# Shaping a nanobody against SdhE

The target is SdhE, an FAD assembly factor from Pseudomonadota. The site is a helical surface that mixes hydrophobic and charged side chains.

Target sequence: MSESRPAVDDAEGAGGNFPDDAGNLQSARIAWRCRRGLLELDLWLGGFWAAQRATLRSRETAAFVRLLALSDMEILDRLHGRSAPDDADVDALIQRLKNFREAK

Starting nanobody: EVQLLESGGGEVQPGGSLRLSCAASGFTISNNFMSWYRQAPGKQREWVSTISGDGSTYYAESVKGRFTISRDNAKNTLYLQMSSLRAEDTAVYYCAKDDPNSDSEDVEGIAYWGQGTLVTVKP

The predicted pose of the binder on its target:
Amino acid sequence: MSESRPAVDDAEGAGGNFPDDAGNLQSARIAWRCRRGLLELDLWLGGFWAAQRATLRSRETAAFVRLLALSDMEILDRLHGRSAPDDADVDALIQRLKNFREAK
Amino acid sequence: EVQLLESGGGEVQPGGSLRLSCAASGFTISNNFMSWYRQAPGKQREWVSTISGDGSTYYAESVKGRFTISRDNAKNTLYLQMSSLRAEDTAVYYCAKDDPNSDSEDVEGIAYWGQGTLVTVKP
Repeated sequence: MSESRPAVDDAEGAGGNFPDDAGNLQSARIAWRCRRGLLELDLWLGGFWAAQRATLRSRETAAFVRLLALSDMEILDRLHGRSAPDDADVDALIQRLKNFREAK
Repeated sequence: EVQLLESGGGEVQPGGSLRLSCAASGFTISNNFMSWYRQAPGKQREWVSTISGDGSTYYAESVKGRFTISRDNAKNTLYLQMSSLRAEDTAVYYCAKDDPNSDSEDVEGIAYWGQGTLVTVKP
């Protein structure tokens, strides 16, 4: 946690992240981690993040981060239904990713 | 092998300026999130600034408007231009390479650190 995070003496912005950039940095790190170098994953993960990141609650964002820590093949296996459930939050997020792909 | 070598630290009067450099080898800095952290005596290492792979820059509140992170891709070198220095900026400054496969958001997610360069702002 940074001393400079919230509640700045003369903060001017709305949204709570104005005094420092930590929240914007977190979003940029996640967007960067969506870039896997495989076209299918790049479009699926990157497209999802770009379109739906503002709708994710903190717990859902944390689940997305855990999903992104897996290898490309592990992610694909989960997205294509080839793995057993083991993390309820990640499993729910996988369903959101599937729904996103089908709607597009 | 990934290596990060910081330089440019030294003693400076309050209100002064310094430019820190971090020469990187073993990887291309333009493809990575690169960061500066600092650690004052007896304190935890804290985030200072980050430049993303696309060149966007991010700053902690305590340094925003006073420090500028930049890079020279041809020299594979990261910079931190510090101005309006204050006594509380005294610390060892570390260059850091983000690990894109880490699930940590802070210090724990940093896989590679430099040795650090000391900045002392005289009282």

All structures and outcomes here are computed, not measured: each change is judged by how a predictive model rates the interface. Numbering runs sequentially along each chain, not by an antibody scheme. Each trial alters the template, the best binder so far, so changed residues always belong to the nanobody and the partners they touch to the target.

## Trial 1

Gly53 in CDR2 only grazes target Trp32. What follows from changing glycine 53 to proline?

Result: Predicted affinity increases, and this variant becomes the template. Pro53 rests against Trp32, and binder Asp103 gains contact with target Val65. The proline ring probably gives the indole a nonpolar surface that glycine lacks.

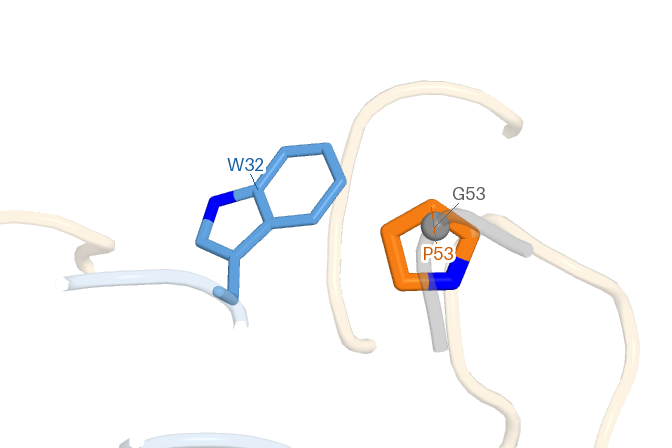
Glycine 53 to proline beside target Trp32, with the old side chain gray, the new one orange and target residues blue. Here and below, any dashes link polar atoms that lie close in one sampled model; the text follows the consensus of the predictions, so the two can differ.

## Trial 2

Tyr58 in CDR2 lies against target Asp21, Asn24 and Leu25, while Glu105 in CDR3 brushes Arg29. What happens on changing tyrosine 58 to leucine and glutamate 105 to tyrosine?

Result: The pair is predicted to weaken binding greatly, so the template stays. No reliable binding arrangement emerges. Losing the broad ring at 58 may matter, but either change could be responsible.

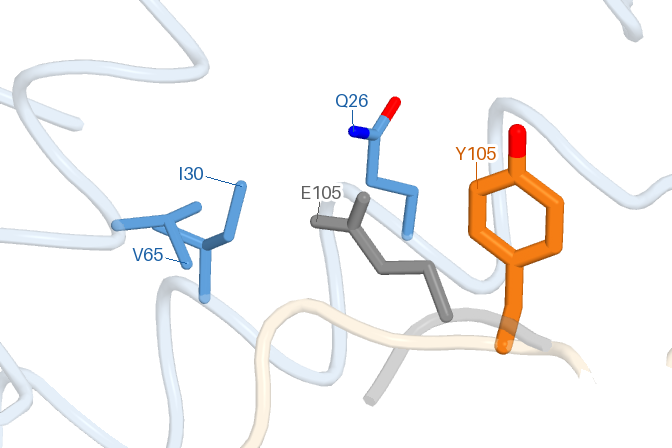
Glutamate 105 to tyrosine, overlaid on the earlier pose, with target Gln26, Ile30 and Val65.

## Trial 3

In CDR2, Thr50 touches target Leu25 and the Tyr59 backbone hydrogen-bonds to Asp21; in CDR3, the Ser104 backbone bonds to Arg29. What about threonine 50 to valine, tyrosine 59 to phenylalanine and serine 104 to lysine?

Result: The variant is inferior by the score and is dropped. The binder shifts: Val50 only skims Ala28, the Phe59 backbone bonds to Asn24, and Lys104 keeps the Arg29 bond. New contacts, including a salt bridge from binder Asp54 to target Arg35, apparently fail to offset losses such as binder Phe33 leaving target Leu25.

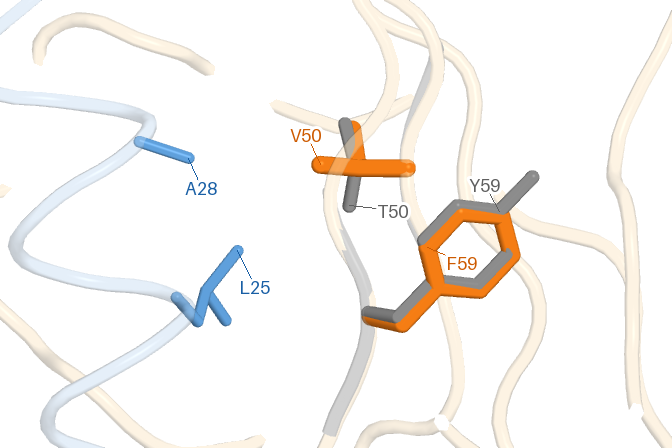
Tyrosine 59 to phenylalanine and threonine 50 to valine, with the old binder overlaid on the new pose, near target Leu25 and Ala28.

## Trial 4

Gly109 in CDR3 has no lasting contact with the target. How does glycine 109 to alanine fare?

Result: Predicted affinity is essentially unchanged, and the template keeps glycine. The pose shifts and binder Asp103 leaves target Val65, but the added methyl group finds no steady partner.

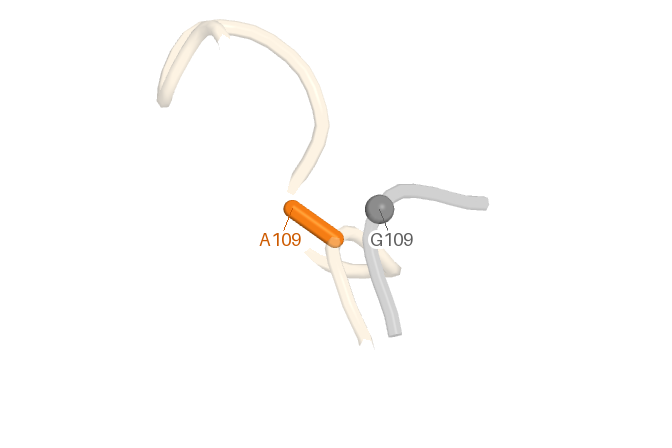
Glycine 109 to alanine, with no target residue near enough to draw.

## Trial 5

Thr50 meets target Leu25, and the backbone of Ser102 in CDR3 hydrogen-bonds to Arg33. What comes of threonine 50 to phenylalanine with serine 102 to glutamine?

Result: Predicted affinity decreases sharply, and neither change is kept. The binder cannot be placed with confidence. A phenyl ring may be too bulky beside Leu25, though its effect is not isolated.

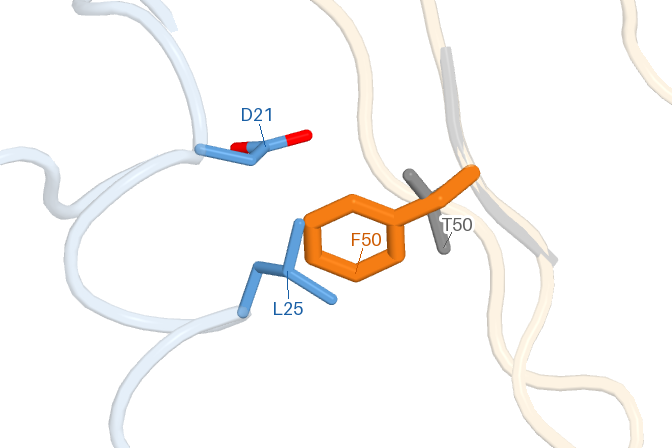
Threonine 50 to phenylalanine, overlaid on the earlier pose, with target Asp21 and Leu25.

## Trial 6

Asp103 touches target Val65, Glu105 grazes Arg29, and Gly109 has no steady partner. What if CDR3 changes aspartate 103 to leucine, glutamate 105 to leucine and glycine 109 to alanine?

Result: The set is expected to enhance affinity, and all three changes enter the template. Leu103 nestles against Gln26, Ile30 and Val65, and Leu105 against Ala22 and Leu25, although some contacts around target residues 19 to 21 are lost. Ala109 still has no partner and makes little difference alone, so the gain probably comes from replacing carboxylates with leucines on a largely nonpolar surface.

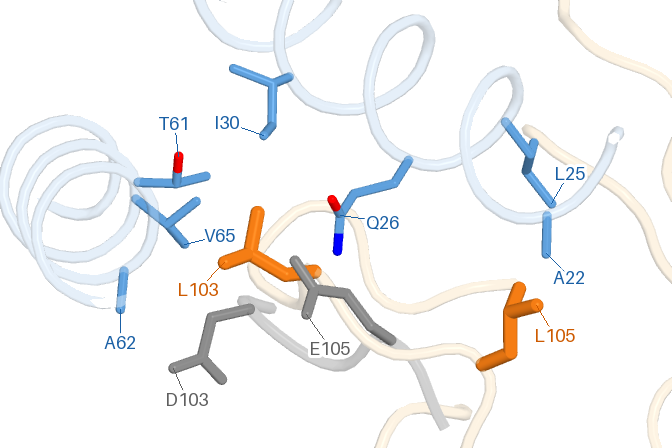
Aspartate 103 to leucine and glutamate 105 to leucine, with the old binder overlaid on the new pose, near target Ala22, Leu25, Gln26, Ile30 and Val65.

## Trial 7

The Tyr59 backbone bonds to target Asp21, and Asp98 in CDR3 forms a salt bridge with Arg29. What is the effect of tyrosine 59 to histidine and aspartate 98 to lysine?

Result: These changes are predicted to impair binding severely and are discarded. His59 retains the backbone bond, but Lys98 puts a positive charge against Arg29. Turning attraction into repulsion is the likeliest cause.

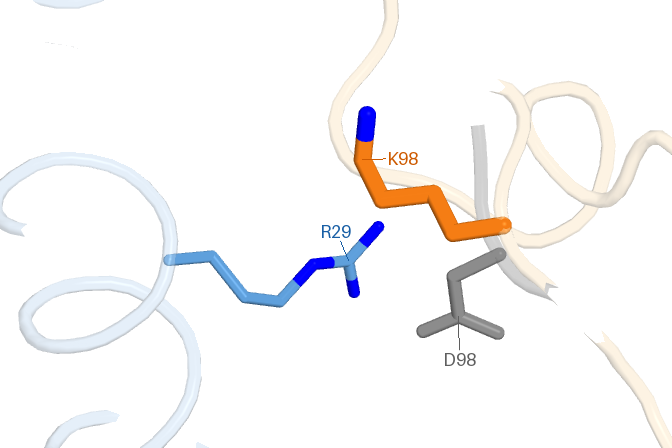
Aspartate 98 to lysine beside target Arg29.

## Trial 8

Pro53 rests on target Trp32, Tyr58 covers Asp21, Asn24 and Leu25, and the Ser104 backbone bonds to Arg29. How do proline 53 to lysine, tyrosine 58 to asparagine and serine 104 to leucine fare together?

Result: Far inferior by the score, the variant is set aside. No trustworthy pose is found, but removing two rings that lie against the target plausibly costs nonpolar contact.

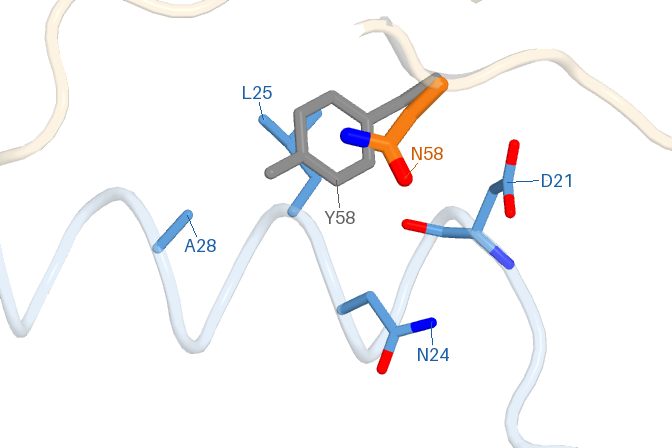
Tyrosine 58 to asparagine, overlaid on the earlier pose, with target Asp21, Asn24, Leu25 and Ala28.

## Trial 9

Tyr58 spans target Asp21, Asn24 and Leu25, while Asp98 pairs with Arg29. What follows from tyrosine 58 to lysine and aspartate 98 to glutamate?

Result: Predicted affinity decreases steeply, and the template stands. The binder's placement is uncertain. Because glutamate preserves the negative charge, suspicion falls mainly on the lost aromatic ring.

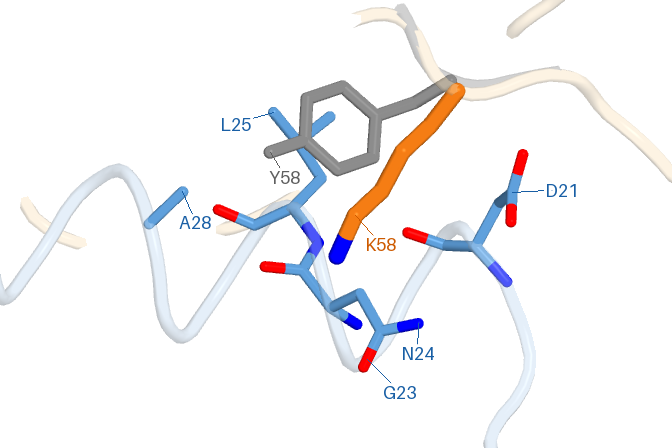
Tyrosine 58 to lysine, overlaid on the earlier pose, with target Asp21, Gly23, Asn24, Leu25 and Ala28.

## Trial 10

Asp106 in CDR3 makes no consistent target contact. What does changing aspartate 106 to glycine do?

Result: The two designs are comparable by the score, and aspartate stays. Gly106 also lacks a partner, suggesting that this side chain contributes little to the interface.

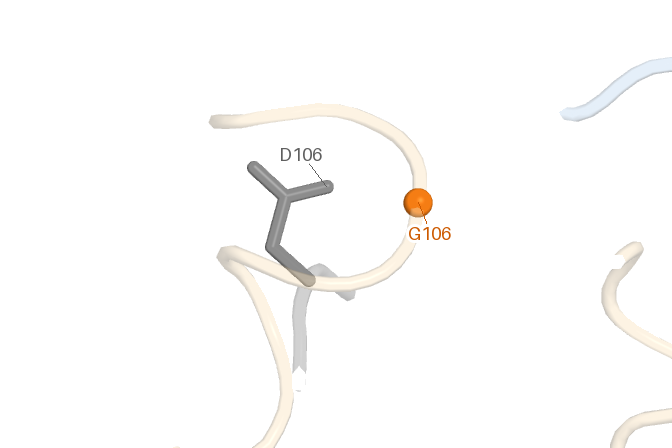
Aspartate 106 to glycine, with no target residue near enough to draw.

## Trial 11

Tyr58 contacts target Asp21, Asn24 and Leu25; Leu103 contacts Gln26, Ile30 and Val65. What about tyrosine 58 to leucine with leucine 103 to isoleucine?

Result: The pair is expected to reduce affinity greatly and is not adopted. No dependable pose emerges. Leu58 is shared with trial 2, which points toward that change, although isoleucine's different branching could also contribute.

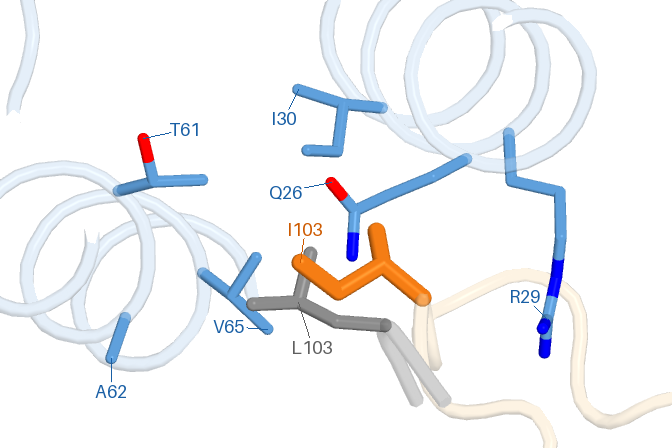
Leucine 103 to isoleucine, overlaid on the earlier pose, near target Gln26, Arg29, Ile30 and Val65.

## Trial 12

Leu105 sits against target Ala22 and Leu25. How does leucine 105 to threonine compare?

Result: Predicted affinity holds about level, and the template keeps leucine. Thr105 only brushes Ala22, Leu25 and Arg29. Close packing here seems dispensable, hinting that Leu103, or the removal of negative charge, matters more in trial 6.

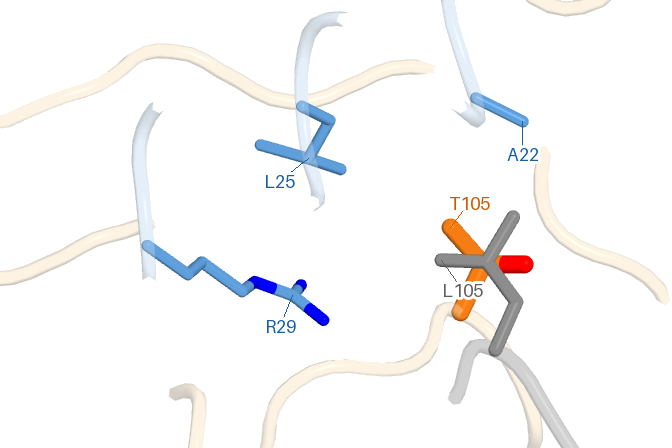
Leucine 105 to threonine with target Ala22, Leu25 and Arg29.

## Trial 13

Thr50 touches target Leu25, and Asp98 bridges to Arg29. What happens with threonine 50 to isoleucine and aspartate 98 to tryptophan?

Result: Binding is predicted to weaken drastically, so both changes are dropped. The modelled complex is unreliable. Tryptophan cannot form the salt bridge, and either larger side chain may crowd the interface.

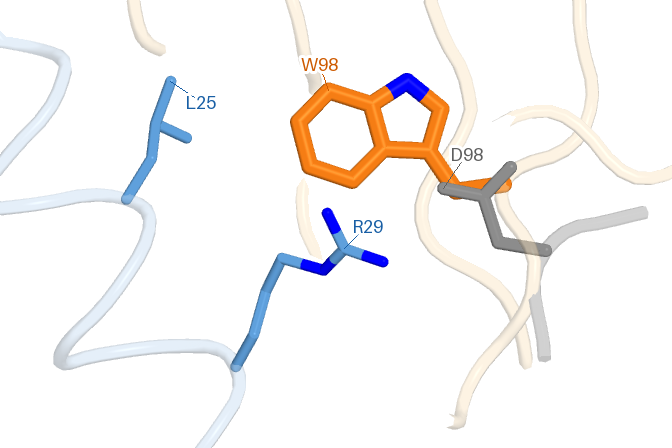
Aspartate 98 to tryptophan with target Leu25 and Arg29.

## Trial 14

In CDR1, Asn31 grazes target Trp32 and Phe33 lies among Leu25, Ala28, Arg29 and Trp32; Tyr58 covers Asp21, Asn24 and Leu25. What comes of asparagine 31 to tyrosine, phenylalanine 33 to asparagine and tyrosine 58 to leucine?

Result: This variant is far inferior by the score, leaving the template in place. It yields no credible pose. Stripping two aromatic rings from around Leu25 is a plausible cause, though their effects cannot be separated.

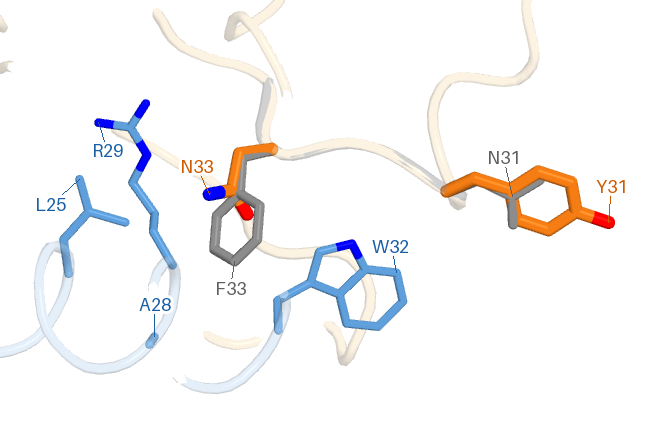
Phenylalanine 33 to asparagine and asparagine 31 to tyrosine, overlaid on the earlier pose, with target Leu25, Ala28, Arg29 and Trp32.

## Trial 15

Phe33 touches target Leu25, Ala28, Arg29 and Trp32, Pro53 meets Trp32, and Leu103 reaches Gln26, Ile30 and Val65. How do phenylalanine 33 to glutamate, proline 53 to tyrosine and leucine 103 to asparagine fare?

Result: Predicted affinity decreases greatly, and none is retained. In a shifted pose, Glu33 forms a salt bridge with Arg29, Tyr53 lies on Trp32, and Asn103 keeps only Val65. The new charge pair seemingly cannot replace the lost hydrophobic packing.

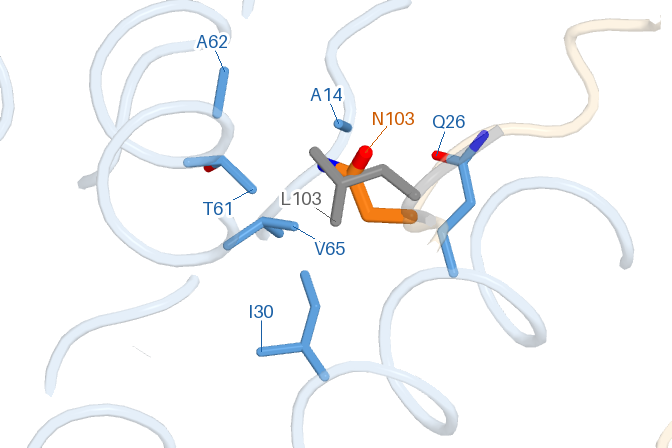
Leucine 103 to asparagine near target Gln26, Ile30 and Val65.

## Trial 16

Thr50 contacts target Leu25, and Pro53 contacts Trp32. What is the effect of threonine 50 to leucine and proline 53 to tryptophan?

Result: The changes are predicted to impair binding heavily, and the template is unchanged. There is no dependable pose to explain why, but both add bulk where CDR2 already meets the target, so crowding is possible.

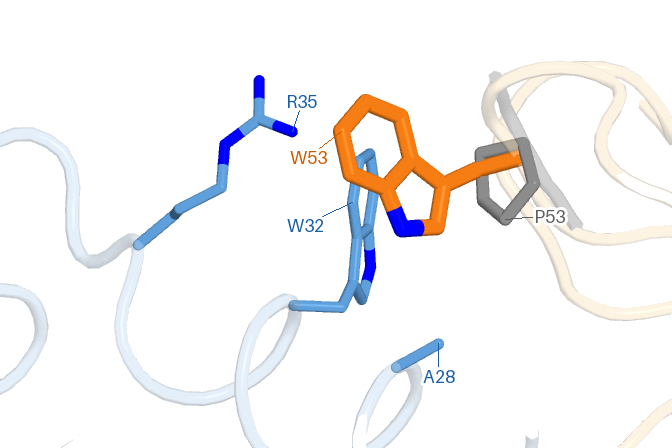
Proline 53 to tryptophan, overlaid on the earlier pose, with target Ala28, Trp32 and Arg35.

## Trial 17

Asn31 skims target Trp32, Asp98 pairs with Arg29, and Leu105 touches Ala22 and Leu25. What about asparagine 31 to aspartate, aspartate 98 to glutamate and leucine 105 to threonine?

Result: Expected affinity stays much the same, and the template remains. Asp31 still skims Trp32, Glu98 keeps the salt bridge, Thr105 meets Gln26, and binder Leu103 adds contacts with target Arg29 and Arg33. Either acid appears to serve at 98, further implicating Lys58 in trial 9.

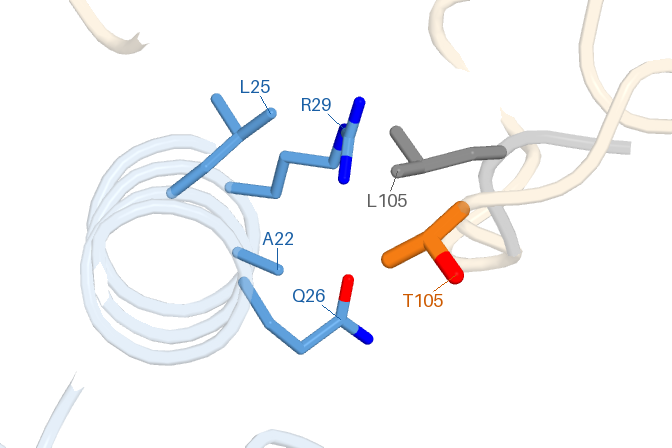
Leucine 105 to threonine with target Ala22, Leu25, Gln26 and Arg29.

## Trial 18

The Tyr59 backbone bonds to target Asp21, while Ser102 in this template only grazes Arg29. What follows from tyrosine 59 to phenylalanine and serine 102 to asparagine?

Result: The pair is predicted to strengthen binding and joins the template. As the pose shifts, Phe59 keeps the Asp21 bond, the Asn102 backbone hydrogen-bonds to Arg29, and binder Leu103 gains target Arg29 and Arg33. CDR3 may be better seated, but neither change can be credited alone.

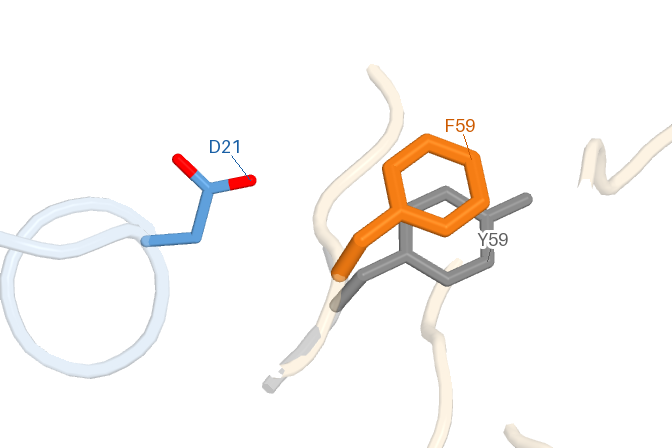
Tyrosine 59 to phenylalanine beside target Asp21.

## Trial 19

Phe33 contacts target Leu25, Ala28, Arg29 and Trp32, Tyr58 covers Asp21, Asn24 and Leu25, and Pro100 in CDR3 brushes Arg33. What happens with phenylalanine 33 to methionine, tyrosine 58 to serine and proline 100 to threonine?

Result: The set is expected to reduce affinity sharply and is not kept. The binder adopts a different pose, with Met33 against Ala28, Arg29 and Trp32, Ser58 just reaching Ala28, and the Thr100 backbone bonded to Arg33. Neither 33 nor 58 now covers Leu25, which probably contributes to the loss.

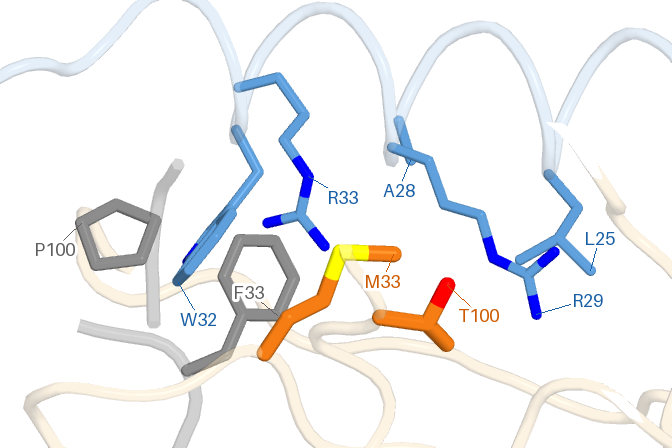
Phenylalanine 33 to methionine and proline 100 to threonine with target Leu25, Ala28, Arg29, Trp32 and Arg33.

## What the predictions favor

The best design comes from trial 18 and carries Pro53, Phe59, Asn102, Leu103, Leu105 and Ala109. It is far superior to the start by the score, and its interface is predicted with moderate confidence.

Final sequence: EVQLLESGGGEVQPGGSLRLSCAASGFTISNNFMSWYRQAPGKQREWVSTISPDGSTYFAESVKGRFTISRDNAKNTLYLQMSSLRAEDTAVYYCAKDDPNNLSLDVEAIAYWGQGTLVTVKP

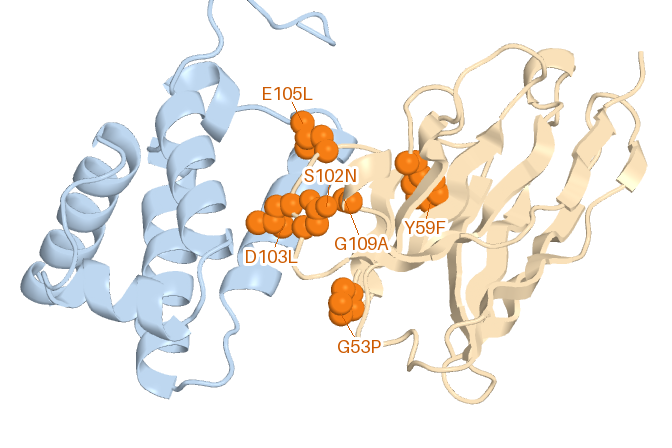
The whole final complex, with the target pale blue, the binder pale orange and side chains that differ from the start as orange spheres.

The predictions favor a binder that surrounds target Leu25 with aromatic rings, from Phe33, framework Trp47 and Tyr58, alongside a small Thr50. They also favor a compact proline at 53 against target Trp32 and a leucine at 103 reaching target Ile30 and Val65. Complementary charges flank this packing: an acid at 98 pairs with target Arg29, and framework Lys64 with target Asp21. Binder positions 59, 102 and 104 hydrogen-bond through their backbones, while 105, 106 and 109 tolerate the single changes tried.

The predictions disfavor a positive or bulky residue at 98, larger hydrophobic residues at 50, and loss of the rings at 33 or 58. Each warning is an inference from combined changes, with the most repeated evidence supporting Tyr58.